# Mutations in a Minibinder Against an OmpA-like Domain

The target was an OmpA-like domain-containing protein from a Deltaproteobacteria bacterium.

Target sequence: MRATVSIVTVLASLSMSACSMTTAILHEDSPVQVAAARPAGPEPEPPSRVTMEAERIRVDEKIHFETASADISSDSDSLLREIAQVMNDNAHVRKVRIEGHTDNQGAARYNLDLSRRRARAVVARLVENGVAAERLEAAGYGLRRPVETNDTDAGRAANRRVEFNITEQDEAAADEQTSGGAQ

Starting binder sequence: NPEFDALSQAEPSEVYELFLDEYKRRKEAEGESFEDDDDLIDHVERDPEGKRLKGEVARRWKAAQ

The predicted pose of the binder on its target:
């Protein structure tokens, strides 16, 4: 029976030659599974800090920067990962503009430059967290677009912000959504 | 440069204004013009000389602290 001898010879040869990975791949791979039945009761999800809305991403915490800097504080690392996750869970959102804003303290040109640099730093961090770069754009407006009065500490704090505005999204996924005049 | 000699007492925004005014002055002497502050800052960001001058002013400011 020449077939039996040939099979044994072929296995030995292949094991030695090229497929040290392939034919010698008899993985000791069958793990012994310990069956541990744990009841998976419903666990309430923590409140989300990041919510996809129709025209923006709502972020309920501030992104923190080092003083007078575009360097993002490490305290904001988990928040930026959550923002990236929300974007990647919502592939129909094609483009988000990251907008930097300041209060009215300091020179207008300085604030314009700072806000632009901060927006780019946020974009860079979102790309590092797995958001495709073509889905992101950065803009900075300095003190030009207040949302509250600059006459109070609370109003100035509200103006010191980063916004996440949806500028392009799939019409096929949200065909009922015609917001062409919503600017 | 007398403007740089006063740097030890300047706030970061004042240092930035000194840099930006000097950059604009040099480029205008070369025949360039800028429509607004966004255009000026865009030029700084794309121009290796703009980045170098910004770094030079920032280094002098830090050394004066």
């Amino acid at each position: 029976m020449r077939a039996t001898v040939s099979i044994v010879t072929v296995l030995a040869s292949l094991s030695m030659s090229a497929c040290s990975m392939t034919t010698a791949i008899l993985h000791e791979d069958s793990p012994v599974q310990v069956a541990a039945a744990r009841p998976a009761g419903p666990e309430p999800e923590p409140p989300s800090r990041v919510t996809m809305e129709a025209e923006r991403i709502r972020v309920d915490e501030k992104i923190h920067f080092e003083t007078a800097s575009a360097d993002i504080s490490s305290d904001s690392d988990s928040l930026l990962r959550e923002i990236a996750q929300v974007m990647n869970d919502n592939a129909h959102v094609r483009k988000v503009r990251i907008e930097g804003h300041t209060d009215n303290q300091g020179a207008a040109r300085y604030n314009l430059d700072l806000s632009r640099r901060r927006a780019r730093a946020v974009v860079a961090r979102l790309v590092e967290n797995g958001v495709a770069a073509e889905r992101l754009e950065a803009a900075g407006y300095g003190l030009r677009r207040p949302v509250e009065t600059n006459d109070t500490d609370a109003g100035r704090a509200a103006n010191r912000r980063v916004e996440f505005n949806i500028t392009e999204q799939d019409e096929a996924a949200a065909d009922e959504q015609t917001s062409g005049g919503a600017q | 440069n007398p403007e740089f000699d006063a740097l030890s007492q300047a706030e970061p925004s004042e240092v930035y204004e000194l840099f930006l005014d000097e950059y604009k002055r040099r480029k205008e002497a070369e025949g360039e013009s800028f429509e607004d502050d966004d255009d000026l800052i865009d030029h700084v960001e794309r121009d290796p000389e703009g980045k170098r001058l910004k770094g030079e002013v920032a280094r002098r400011w830090k050394a004066a602290q």

All structures and outcomes described here were predicted rather than measured, and real binding may differ.

## 1. Y16Q and L20D

In the binder's second helix, Y16 lay against target R109, Y110 and D113, and L20 against R109. Mutating both was predicted to be very harmful. No reliable complex emerged, perhaps because the smaller polar side chains removed nonpolar surface around R109. The starting design remained the current lead.

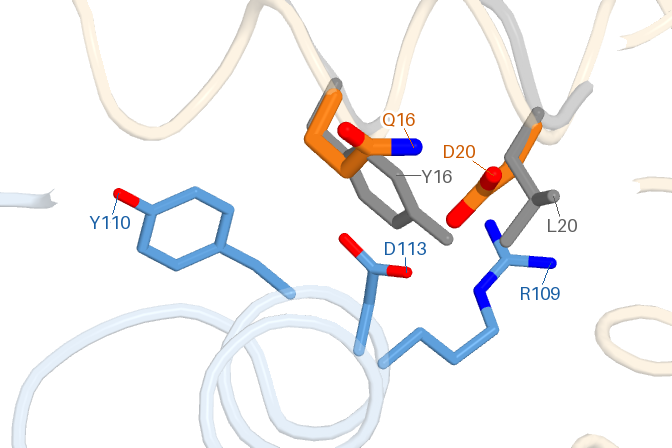
Y16Q and L20D overlaid on the earlier pose, with old side chains gray, new ones orange, and target R109, Y110 and D113 blue. Dashes in these pictures mark polar contacts in a single prediction; a bond that most other predictions lack is treated as absent in the text.

## 2. L20N and D37G

Binder L20 and the third helix's D37 both touched target R109. This candidate was a far poorer predicted binder and could not be placed with confidence. Asparagine may have weakened the packing, or glycine may have loosened the helix.

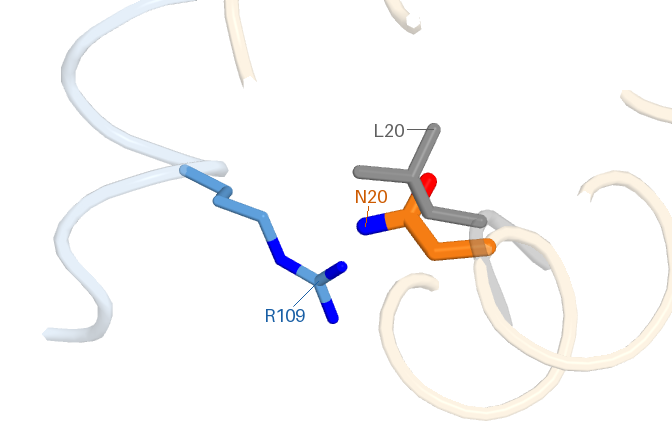
L20N near target R109, overlaid on the earlier pose.

## 3. D38E and I41W

Binder D38 formed salt bridges with target R116 and R144, while I41 nestled against target L112, D113 and R116. The pair of mutations was predicted to be strongly harmful. The binding position became uncertain, possibly because tryptophan overfilled the isoleucine's space, although the longer acid could also have contributed.

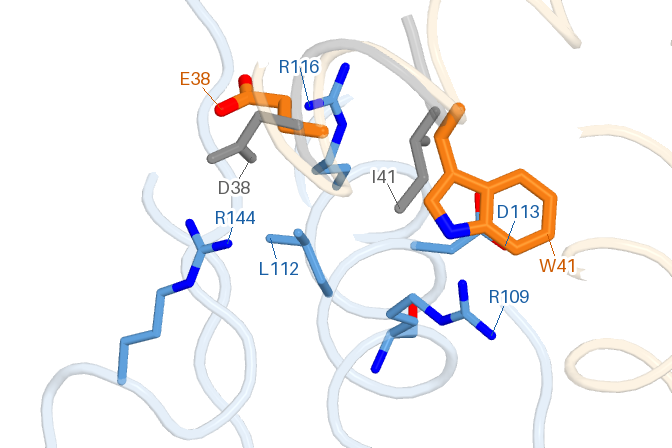
D38E and I41W overlaid on the earlier pose near target R109, L112, D113, R116 and R144.

## 4. D42S

Binder D42, on the third helix, made a salt bridge with target R116. Serine gave a better predicted binder, which became the current lead. S42 hydrogen-bonded to the same arginine. Since binder D38 and E45 already paired with R116, a neutral side chain may have eased crowding among negative charges while keeping a polar contact.

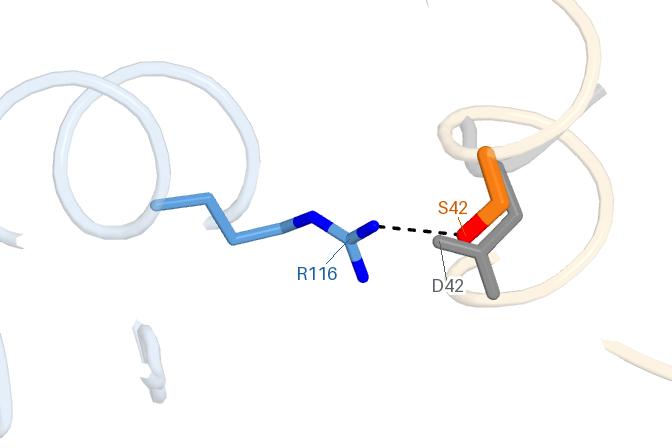
D42S beside target R116.

## 5. D37I and S42D

This candidate replaced binder D37, which rested on target R109, and reverted S42, the hydrogen-bond partner of target R116. Predicted binding was far poorer than the current lead's, with no dependable arrangement of the two chains. The reversion presumably gave up the previous gain, but isoleucine's share could not be separated.

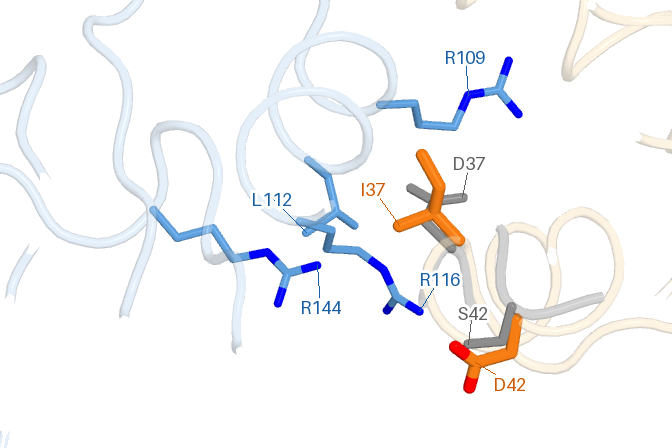
D37I and S42D overlaid on the earlier pose near target R109, L112, R116 and R144.

## 6. D37E and E45D

Binder D37 contacted target R109, while E45 bridged target R116 and R120 close to the like-charged D113. Although both mutations conserved charge, together they were predicted to be very harmful. The complex was left poorly defined, suggesting that side-chain length mattered at one or both positions.

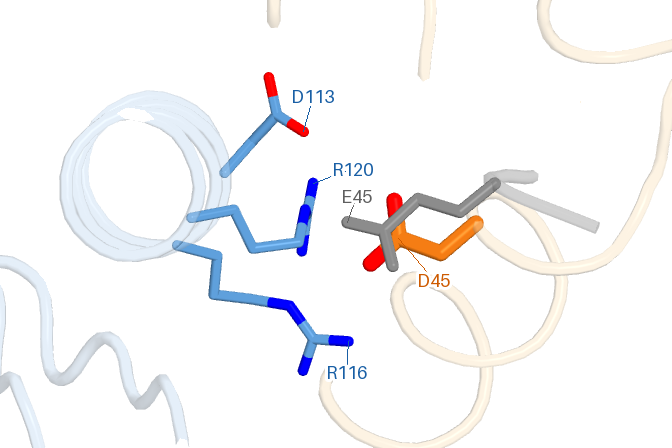
E45D overlaid on the earlier pose near target D113, R116 and R120.

## 7. D38L and E45D

Both binder acids paired with target R116, with D38 also reaching R144 and E45 reaching R120. The candidate was a poorer predicted binder. D45 kept both salt bridges and stayed near target D113, whereas L38 merely leaned against R116. Losing the ion pairs at position 38 was a plausible cause, though it was not isolated.

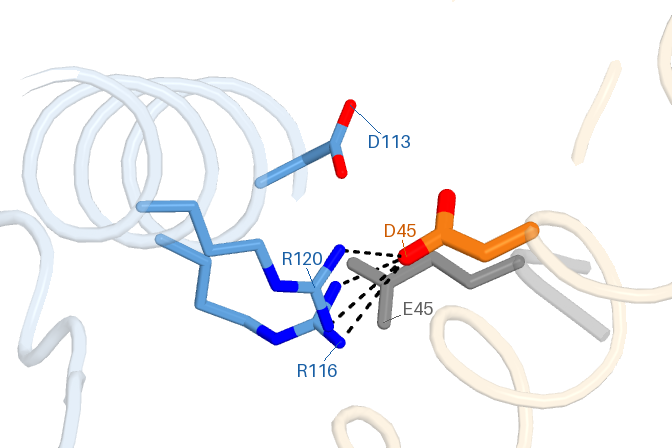
E45D beside target D113, R116 and R120.

## 8. S42W

Tryptophan replaced binder S42, which hydrogen-bonded to target R116. This mutation was predicted to be highly harmful, and no trustworthy binding geometry remained. Serine's advantage over aspartate therefore probably depended on a small polar side chain, beyond the simple removal of charge.

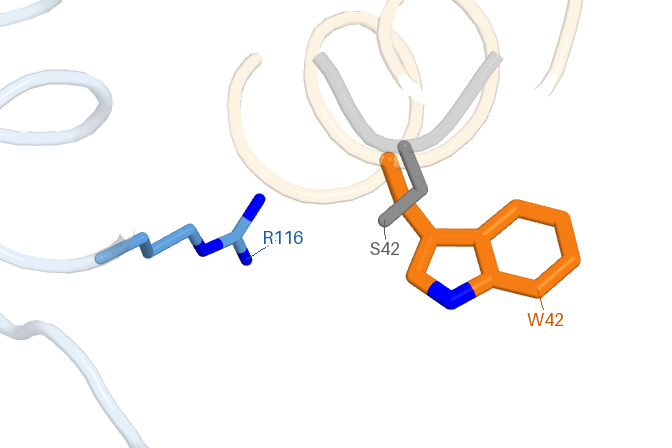
S42W beside target R116.

## 9. S13N and E45D

In the current lead, binder S13 sat against target G106 and Y110, and E45 paired with target R116 and R120. A poorer predicted binder resulted, and its placement was uncertain. Asparagine may have crowded the target loop, but every candidate carrying E45D had fared worse, so either mutation could have been responsible.

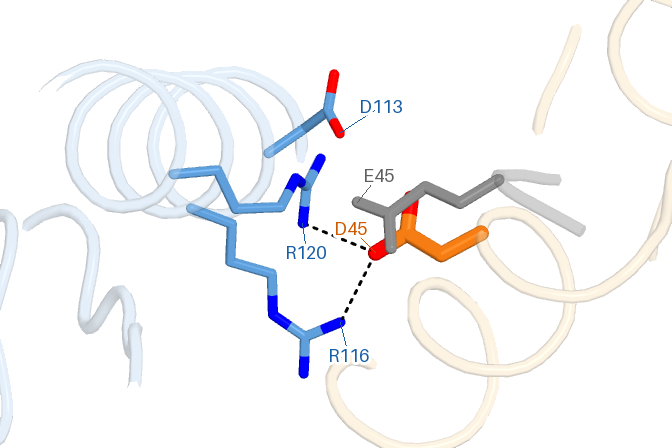
E45D with target D113, R116 and R120.

## 10. D37F and S42T

Binder D37 lay against target R109, and S42 hydrogen-bonded to target R116. Replacing them was predicted to be severely harmful. With no reliable interface to inspect, the cause stayed unclear, although the aromatic ring or threonine's extra methyl group may have fitted badly.

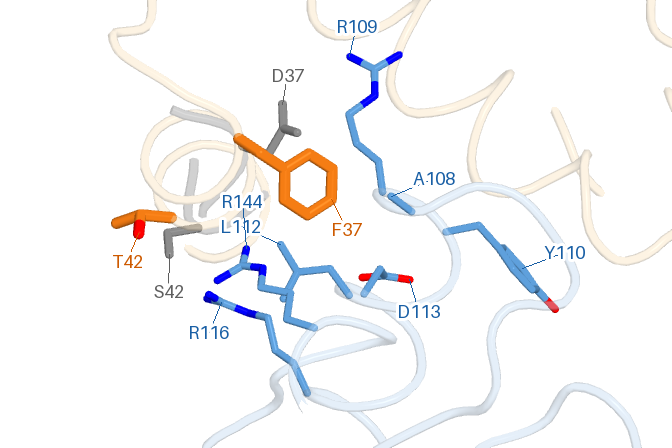
D37F and S42T overlaid on the earlier pose near target residues including R109, L112, R116 and R144.

## 11. E17Q

Binder E17 touched target A107 and R109 and formed a salt bridge with the latter. Glutamine made a much poorer predicted binder, with no well-defined docking position. Because the two side chains are nearly equal in size, the lost negative charge beside R109 was the likely cause.

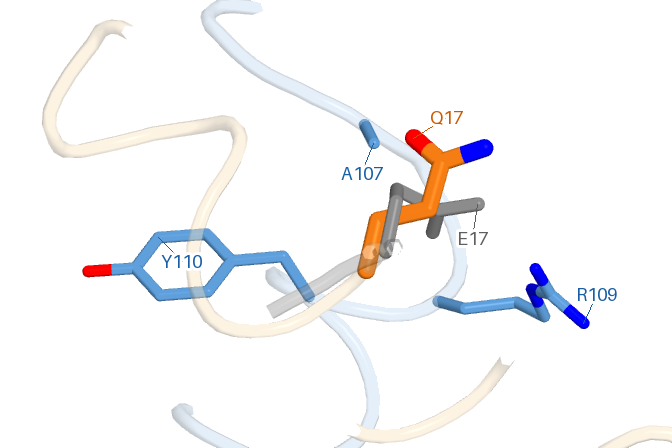
E17Q overlaid on the earlier pose near target A107, R109 and Y110.

## 12. P12K and K24E

In the binder's second helix, P12 rested on target Y110, while K24 had no persistent target contact. Together these mutations were predicted to be very helpful, and they joined D42S in the current lead.

K12 still lay against Y110 and added a hydrogen bond to the backbone of target A68. E24 formed a salt bridge with target R109, alongside binder E17 and D21. Elsewhere, binder Q9 met target A68, S13 hydrogen-bonded to the backbone of target A107, and Y16 hydrogen-bonded to target D113, which lost its salt bridge with binder K54. The lysine's reach and the charge reversal may have seated the helix more snugly, but neither was tested alone.

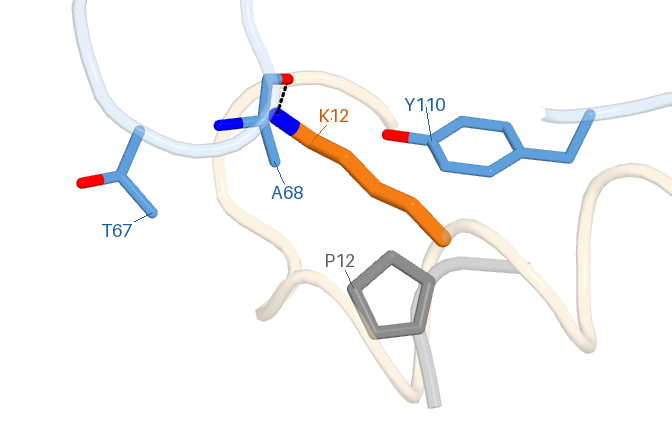
P12K beside target T67, A68 and Y110.

## 13. F4K

F4, in the binder's first helix, only grazed target Y110. Lysine there was predicted to be harmful relative to the new lead. K4 made no lasting target contact. So small a change at the interface explained little, and phenylalanine may instead have supported the binder's own fold.

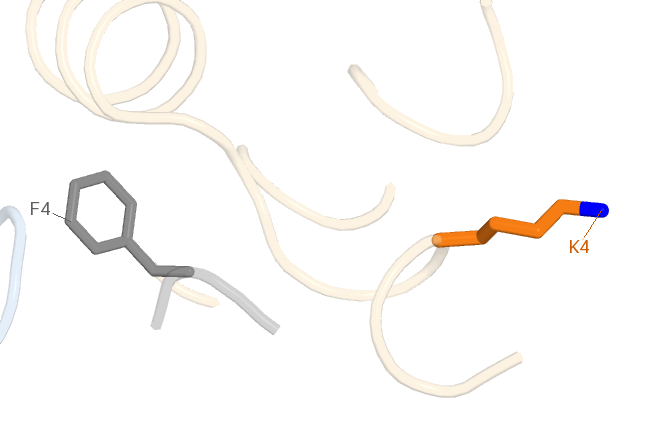
F4K with the old binder overlaid on the new pose and no target residue close enough to draw.

## 14. F4D and K12R

Binder F4 brushed target Y110, while K12 lay against that ring and bonded to the backbone of target A68. This candidate was a poorer predicted binder. D4 had no consistent target partner, and R12 retained Y110 but lacked the hydrogen bond. Either that loss or the removal of phenylalanine could have accounted for the decline.

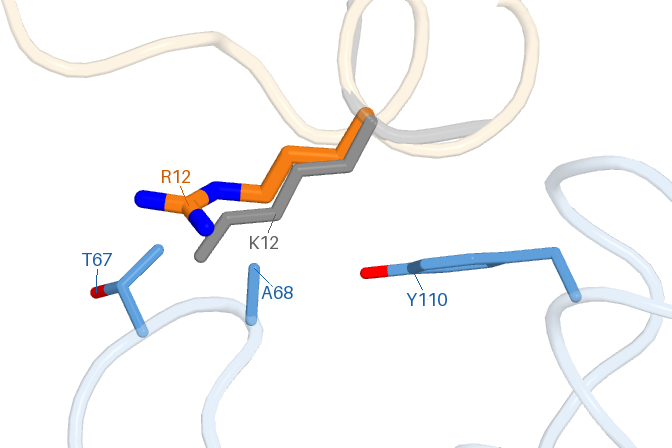
K12R beside target T67, A68 and Y110.

## 15. D38W

Binder D38 held salt bridges to target R116 and R144. Its replacement by tryptophan was predicted to be very harmful. W38 pressed against target L112 and R144, and binder D37 gained a salt bridge to R144, while binder E24 lost its own to target R109. The new contacts apparently could not compensate for an acid linking two arginines.

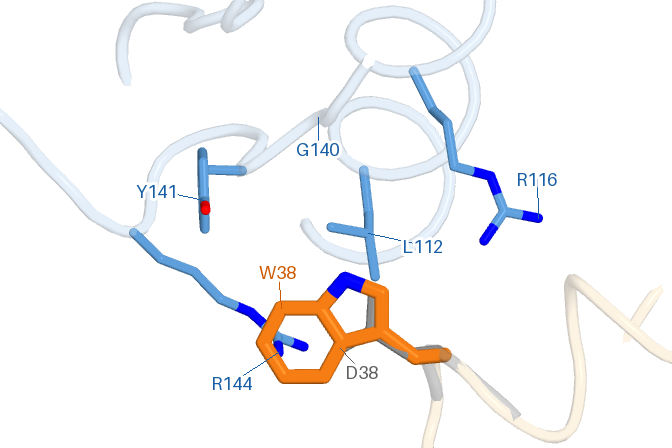
D38W among target L112, R116, G140, Y141 and R144.

## The final design and what the predictions favored

Candidate 12, carrying P12K, K24E and D42S, was the best overall. It had a confidently modelled interface and was a far better predicted binder than the starting design.

Final binder sequence: NPEFDALSQAEKSEVYELFLDEYERRKEAEGESFEDDDDLISHVERDPEGKRLKGEVARRWKAAQ

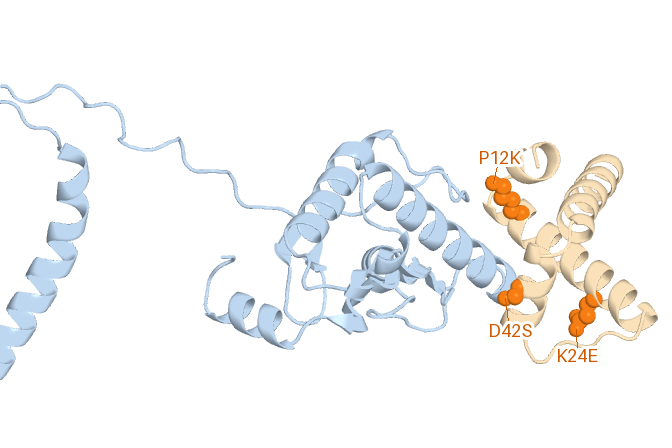
The final complex, with the target pale blue, the binder pale orange and side chains differing from the start as orange spheres.

The predictions favored a binder that met this target's arginines with well-placed acids. Binder E17, D21 and E24 surrounded target R109, while binder D38 and E45 engaged target R116, R120 and R144. Single mutations supported the need for an acid most directly at positions 17 and 38. Binder Y16, L20 and I41 supplied aromatic and aliphatic packing along the target helix, though they were only mutated in pairs. Position 42 did best with a small, neutral hydroxyl, and binder K12 and S13 provided hydrogen bonds to the backbone of target loops.

The predictions disfavored tryptophan at binder positions 38 and 42, neutralizing E17, and placing a charge at position 4. Every candidate that replaced D37 or shortened E45 also fared worse, although always alongside a second mutation.